# Fitting a minibinder to a putative pre-16S rRNA nuclease

The surface in question is a patchwork of loops, a short stretch of strand and neighbouring helices, with exposed leucines among polar and charged side chains. It belongs to a putative pre-16S rRNA nuclease from the Microgenomates group, and a 91-residue helical minibinder lies across it.

Target sequence (possibly one domain of the protein): MPVTLAFDIGLAHTGVAISYENKIAEGLTTIHTQNLDLLQQEIIDLVKRYQPDILVFGIPQKGPLPQHVGLLKNKLEATLSLPIILVNEDLSTRLATRAMIDANKGPRYRRLNNHQVAAASILQFYLDNLIE

Starting binder: SDEDLREQLEIIFNYLGEEAPGSPVIQKIINKGFSLEALSQALGNLAFYGETLADIEALDPNDPEDAEEIKELRADLAELEDKLEAWVASQ

Folding the sequences together gives this model.
Amino acid sequence: MPVTLAFDIGLAHTGVAISYENKIAEGLTTIHTQNLDLLQQEIIDLVKRYQPDILVFGIPQKGPLPQHVGLLKNKLEATLSLPIILVNEDLSTRLATRAMIDANKGPRYRRLNNHQVAAASILQFYLDNLIE
Amino acid sequence: SDEDLREQLEIIFNYLGEEAPGSPVIQKIINKGFSLEALSQALGNLAFYGETLADIEALDPNDPEDAEEIKELRADLAELEDKLEAWVASQ
Repeated sequence: MPVTLAFDIGLAHTGVAISYENKIAEGLTTIHTQNLDLLQQEIIDLVKRYQPDILVFGIPQKGPLPQHVGLLKNKLEATLSLPIILVNEDLSTRLATRAMIDANKGPRYRRLNNHQVAAASILQFYLDNLIE
Repeated sequence: SDEDLREQLEIIFNYLGEEAPGSPVIQKIINKGFSLEALSQALGNLAFYGETLADIEALDPNDPEDAEEIKELRADLAELEDKLEAWVASQ
């Protein structure tokens, strides 16, 4: 029974989403820890709790985040034996924001929930493009 | 570890140096050479500042919904600058 965790890794926040049996992705939590050692540990704890088969990281193509995501990925690969799949997320934050606007969510709600929703969008994109 | 913290701060500082040249408090922090221990106290607010800048960059100011969000994010930047000024004064 496949379990997938996906992560929207920002400089300050990390959104987390989950899917069971490759079914619809849903937001799980937002990690508010900025220190990379503590962030690594929180991700390891999620892996222990949810026992995923694959981790999915969103990676934007510009700004500081490719280096930041790379640093975290290297630390996790030293301690985890799970595949970590990188997904281009340049549209995912905008798609998450657009979905919340269509649901009549205000700017404050969107800002508070953006990271989990973005992680779910990343994960849903990955699931929709799986090769059978 | 101190090495991971230095690398994380370097990523943030390089980004803020490029994207916040008009922020006196950000430029002061980048250039004054605070200790790693002092900077660890400011890491959260520096990371939030960088993330907020990146979020603004990803939005389209010509889209009315995005323009409204940019306005809120800029208010967040001002609030973070106040927190960082207070932290600088406490050093």

Every structure and binding change here is a computer's prediction, with nothing observed in the lab. Each mutant is built on the current lead, the best design so far, and compared with it. Substitutions always refer to the binder.

## 1. E51D

E51D makes the modelled interaction much weaker. The binder's Glu51, on helix 3, hydrogen-bonds to the target's backbone at Leu11, Ala12 and His13, and also to the His13 side chain. Aspartate, a carbon shorter, keeps the backbone bonds but loses the side-chain bond and the packing against Ala12, which may explain the drop.

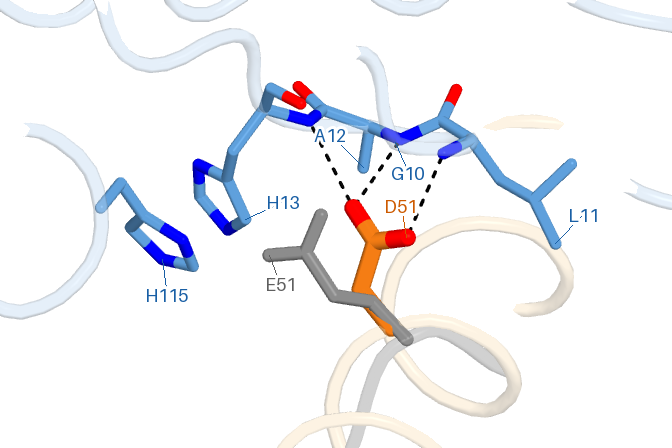
E51D beside target residues Gly10 to His13, with the old side chain gray, the new one orange and the target's residues blue. Each close-up shows one of several predicted models, with close polar atoms joined by dashes; the text goes by what most predictions agree on, which may be fewer bonds.

## 2. E51L

With E51L, predicted binding falls sharply, and the model cannot place the binder reliably. Leucine's side chain cannot accept hydrogen bonds, so it presumably leaves the target's Leu11–His13 backbone without a partner.

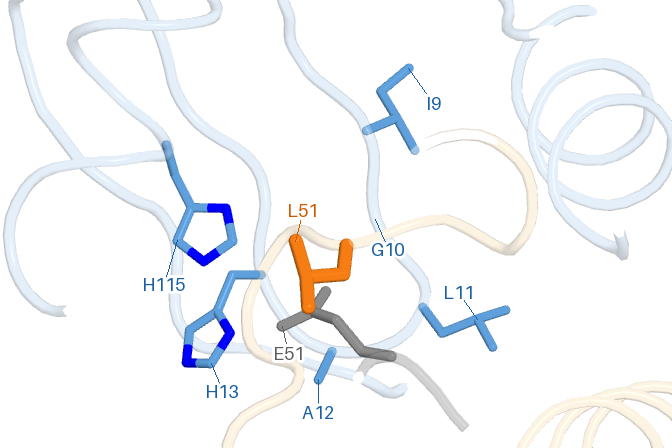
E51L laid onto the earlier pose, near target residues Ile9 to His13.

## 3. D4Q, Y15S, G44L

Together, D4Q, Y15S and G44L greatly weaken the modelled interaction, leaving the pose uncertain. They remove the charge that pairs with the target's Lys75, take away the ring resting on its Pro64, and add bulk beside its Gln34. Any of these could be responsible.

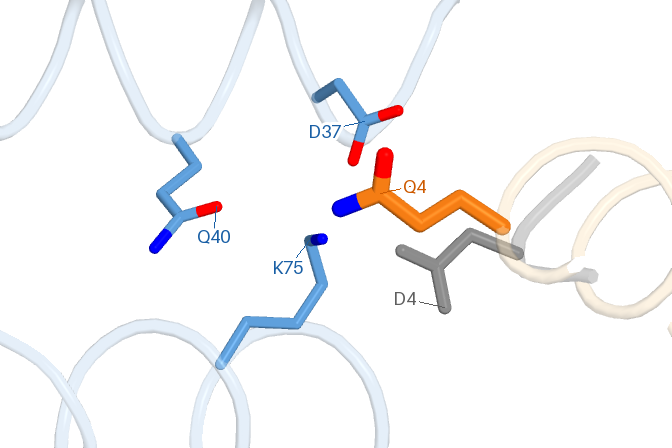
D4Q laid onto the earlier pose, with the target's Asp37, Gln40 and Lys75.

## 4. A47M, F48M, D66G

The modelled interaction is far weaker with A47M, F48M and D66G. Both methionines touch the target, Met47 at Leu11 and Met48 at Ala12, but neither keeps its predecessor's contact with Gln34. The binder's Glu51 also loses its bond to the target's His13 backbone, suggesting that the long, flexible side chains fit this loop poorly. Position 66 has no stable contact before or after.

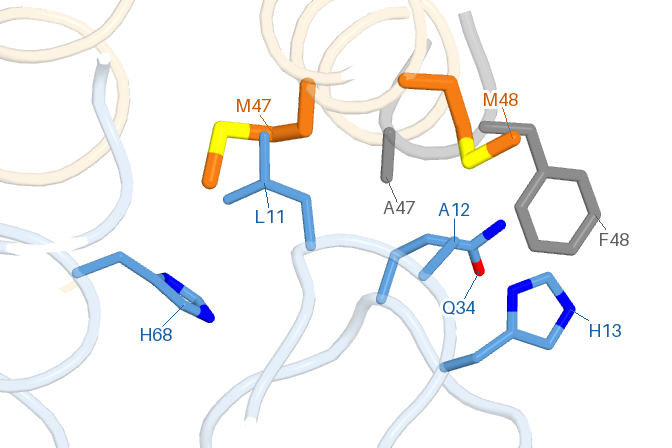
A47M and F48M with the target's Leu11, Ala12, His13 and Gln34.

## 5. S1H, Y15M, G44Y

Combining S1H, Y15M and G44Y gives a much weaker modelled interaction and no trustworthy pose. In the current lead, Ser1 makes a backbone hydrogen bond with the target's Asp37, Tyr15 covers its Pro64, and Gly44 just grazes its Gln34. Tyrosine may crowd that last spot, though its effect is not isolated.

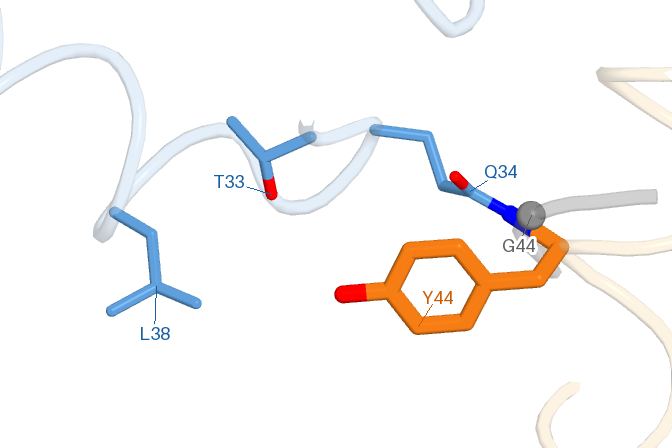
G44Y near the target's Thr33, Gln34 and Leu38.

## 6. E51K

E51K weakens the modelled interaction severely, and no dependable pose emerges. Lysine donates hydrogen bonds where glutamate accepts them, a likely mismatch for the backbone NH groups of the target's Leu11–His13 stretch.

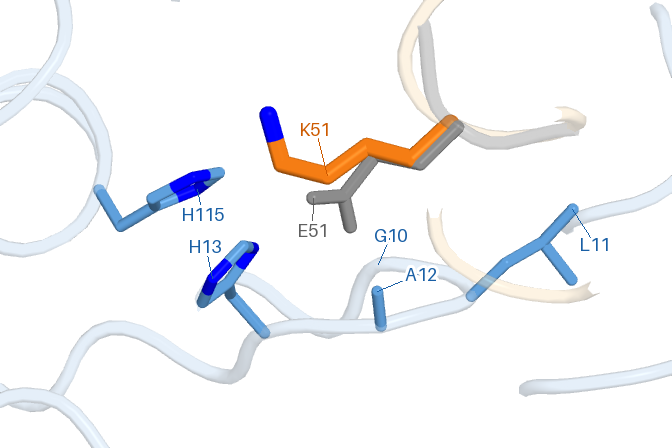
E51K laid onto the earlier pose, beside target residues Gly10 to His13.

## 7. Y15F

Y15F leaves the modelled interaction essentially unchanged, and the current lead stays. Phenylalanine sits against the target's Pro64 as tyrosine does. Aromatic rings stack well on proline, and the hydroxyl appears dispensable.

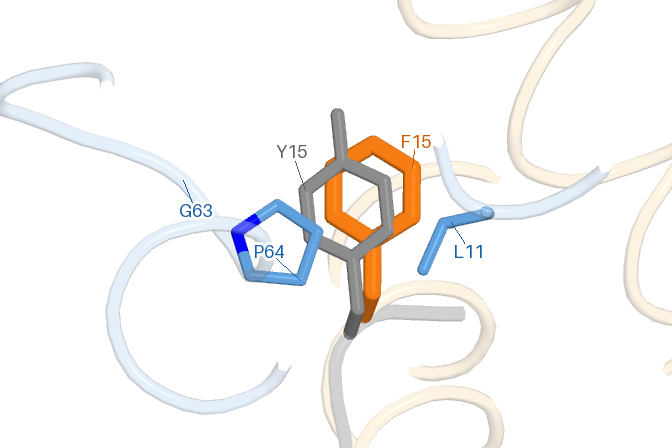
Y15F with the target's Leu11, Gly63 and Pro64.

## 8. E51S

Predicted binding becomes far weaker with E51S, and the binder's placement is unclear. Serine can hydrogen-bond, but it is probably too short, and lacks the charge, to replace a carboxylate at the target's Leu11–His13 backbone.

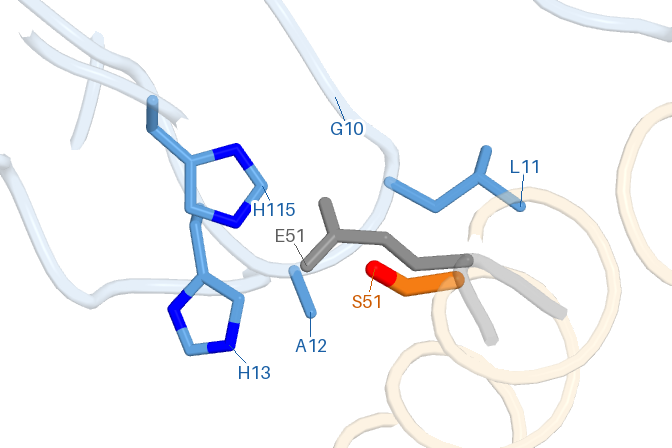
E51S beside target residues Gly10 to His13.

## 9. D76E

D76E strengthens the modelled interaction, and this mutant becomes the current lead. Position 76, on helix 4, keeps its salt bridge with the target's Arg111, and the binder's Leu73 now leans against that arginine too. Glutamate's extra reach may let the pair settle more comfortably, although the binder's Leu43 and Phe48 lose contact with the target's Gln34.

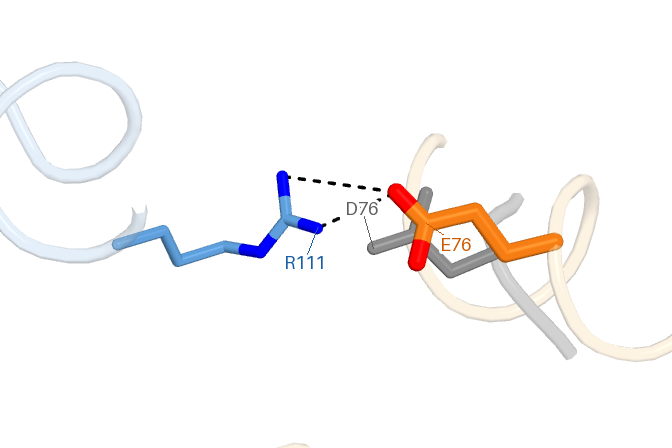
D76E with the target's Arg111.

## 10. D66F

Adding D66F makes the modelled interaction much weaker, with no reliable pose. In the current lead, Asp66 forms a salt bridge with the target's Arg110. Phenylalanine removes the charge and puts a bulky, greasy ring in a polar spot, and either change could matter.

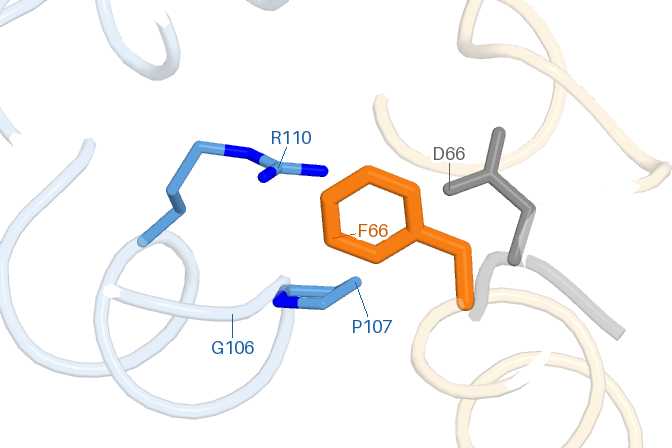
D66F laid onto the earlier pose, near the target's Gly106, Pro107 and Arg110.

## 11. E51S

On the lead carrying Glu76, E51S again greatly weakens the modelled interaction and leaves the pose unresolved. The change on helix 4 evidently cannot make up for losing the carboxylate at the target's Leu11–His13 backbone.

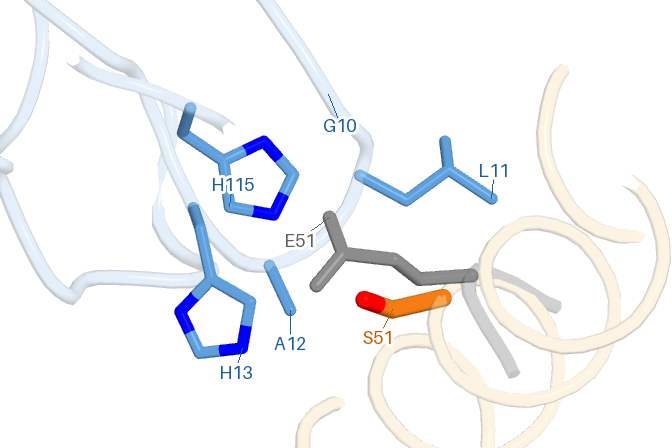
E51S with target residues Gly10 to His13 and His115.

## 12. Y15L, A47H, E76G

Y15L, A47H and E76G bring a steep fall in predicted binding, and the model finds no convincing arrangement. The ring on the target's Pro64 and the charge facing its Arg111 both go, while histidine replaces an alanine tucked against its Leu11, Ala12 and Gln34. Their effects cannot be separated.

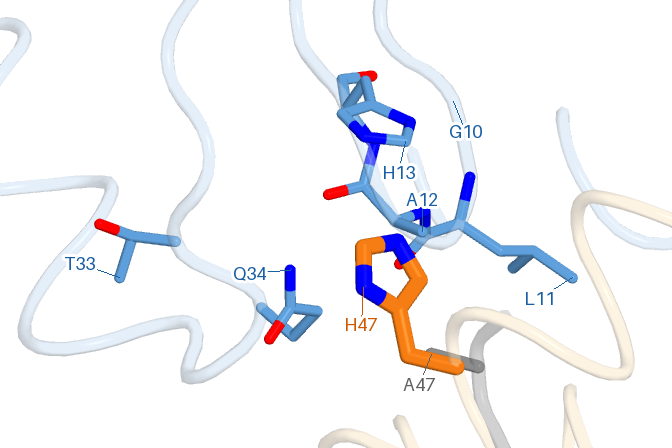
A47H laid onto the earlier pose, among the target's Leu11, Ala12 and Gln34.

## 13. E51D

E51D, now alongside Glu76, makes the modelled interaction far weaker. Asp51 still bonds to the target's backbone at Leu11 and Ala12 but loses all contact with His13. As in the first mutant, leaving that histidine's side chain without its hydrogen bond is a plausible cost.

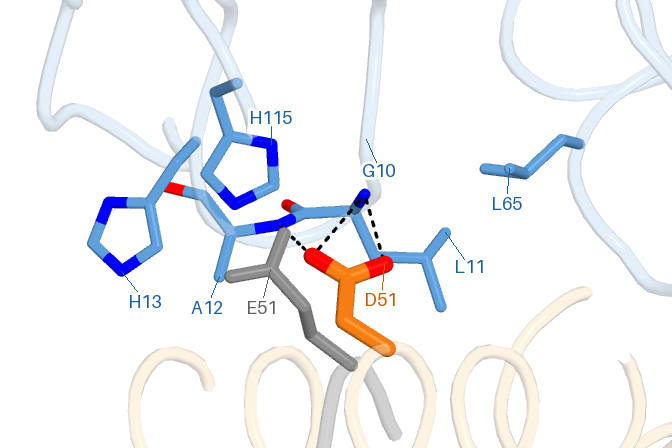
E51D with target residues Gly10 to His13, Leu65 and His115.

## 14. F48E, E51D, A54I

With F48E, E51D and A54I, the modelled interaction gets stronger, and all three pass into the current lead. Asp51 holds the target's Leu11 and Ala12 backbone, while Glu48 hydrogen-bonds to the His13 that Phe48 only touched. Where Ala54 had no lasting contact, isoleucine nestles among the target's Leu11, Pro64, Leu65 and Leu91.

E51D alone is costly, so its companions seem to compensate, perhaps by giving His13 a new partner and burying hydrophobic surface. Neither is tested alone. The gain comes even though the binder's Leu73 and Glu76 lose their contacts with the target's Arg111.

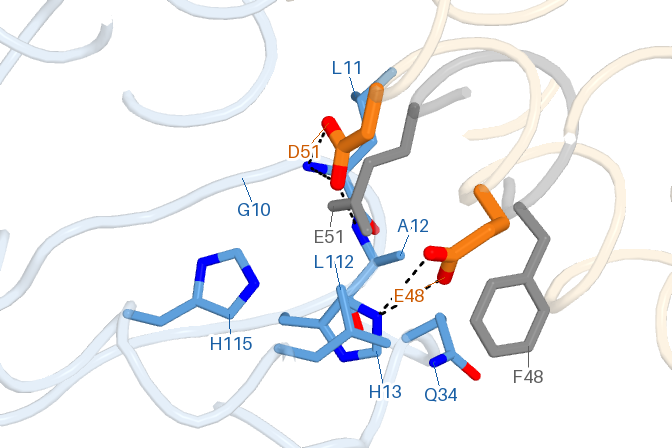
E51D and F48E with target residues Gly10 to His13 and Gln34.

## 15. I12V, I54L, L73F

The modelled interaction weakens greatly under I12V, I54L and L73F, and the binder shifts. Val12 only brushes the target's Leu11, which Ile12 sat against. Leu54 keeps the target's Pro64 and Leu65 but misses Leu11 and Leu91, while Phe73 scarcely reaches Arg111. Looser hydrophobic packing is a likely cause, though no single substitution can be blamed.

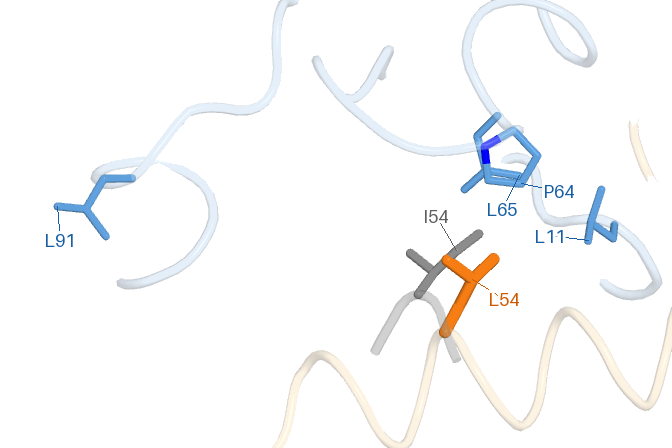
I54L among the target's Leu11, Pro64, Leu65 and Leu91.

## 16. Y15M, L43F, E48Y

Y15M, L43F and E48Y leave the modelled interaction much weaker. Met15 and Phe43 still meet the target's Pro64 and Gln34, respectively, but Tyr48 touches His13 without glutamate's hydrogen bond. The pose moves, and the binder's Ile54 loses the target's Pro64 and Leu91, so the damage may extend beyond the substituted sites.

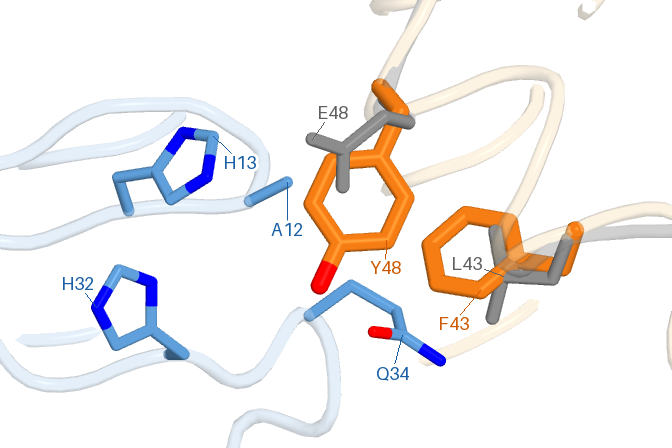
E48Y and L43F near the target's Ala12, His13 and Gln34, with the old binder laid onto the new pose.

## 17. S1G, I11A, I12A

A far weaker modelled interaction follows S1G, I11A and I12A. Gly1 keeps the backbone bond with the target's Asp37. The binder's Ala11, however, no longer reaches the target's Leu71, and its Ala12 loses the target's Leu11. The pose slides, consistent with helix 1 needing larger hydrophobic side chains to seat it.

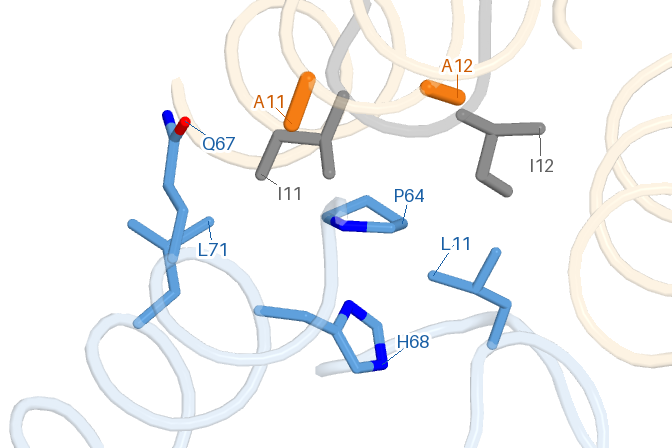
I11A and I12A with the target's Leu11, Pro64, Gln67 and Leu71.

## What this target wants

The best design is mutant 14, which carries F48E, E51D, A54I and D76E. It has a confidently modelled interface and is predicted to bind far more strongly than the start.

Final binder: SDEDLREQLEIIFNYLGEEAPGSPVIQKIINKGFSLEALSQALGNLAEYGDTLIDIEALDPNDPEDAEEIKELRAELAELEDKLEAWVASQ

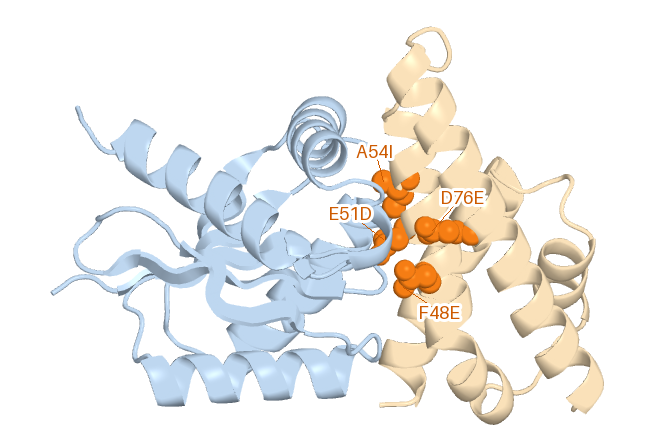
The final complex, with the target pale blue, the binder pale orange and the side chains that differ from the start as orange spheres.

Above all, the predictions favor a carboxylate at binder position 51, facing the target's Leu11–Ala12 backbone, together with a hydrogen-bond partner for His13. Glu51 fills both roles, whereas Asp51 does well only alongside Glu48 and Ile54. Leucine, lysine and serine at 51 are best avoided.

Around this anchor, they favor hydrophobic packing: isoleucine at binder position 54 in the target's Leu11, Pro64, Leu65 and Leu91 patch, isoleucines at 11 and 12, and either aromatic ring tested at 15, against Pro64. Mutants that trim those isoleucines or enlarge Gly44 or Ala47 fare poorly, although that evidence comes only from combined substitutions.

On helix 4, the predictions favor aspartate over phenylalanine at 66 and glutamate over aspartate at 76, though neither forms a salt bridge in the final model.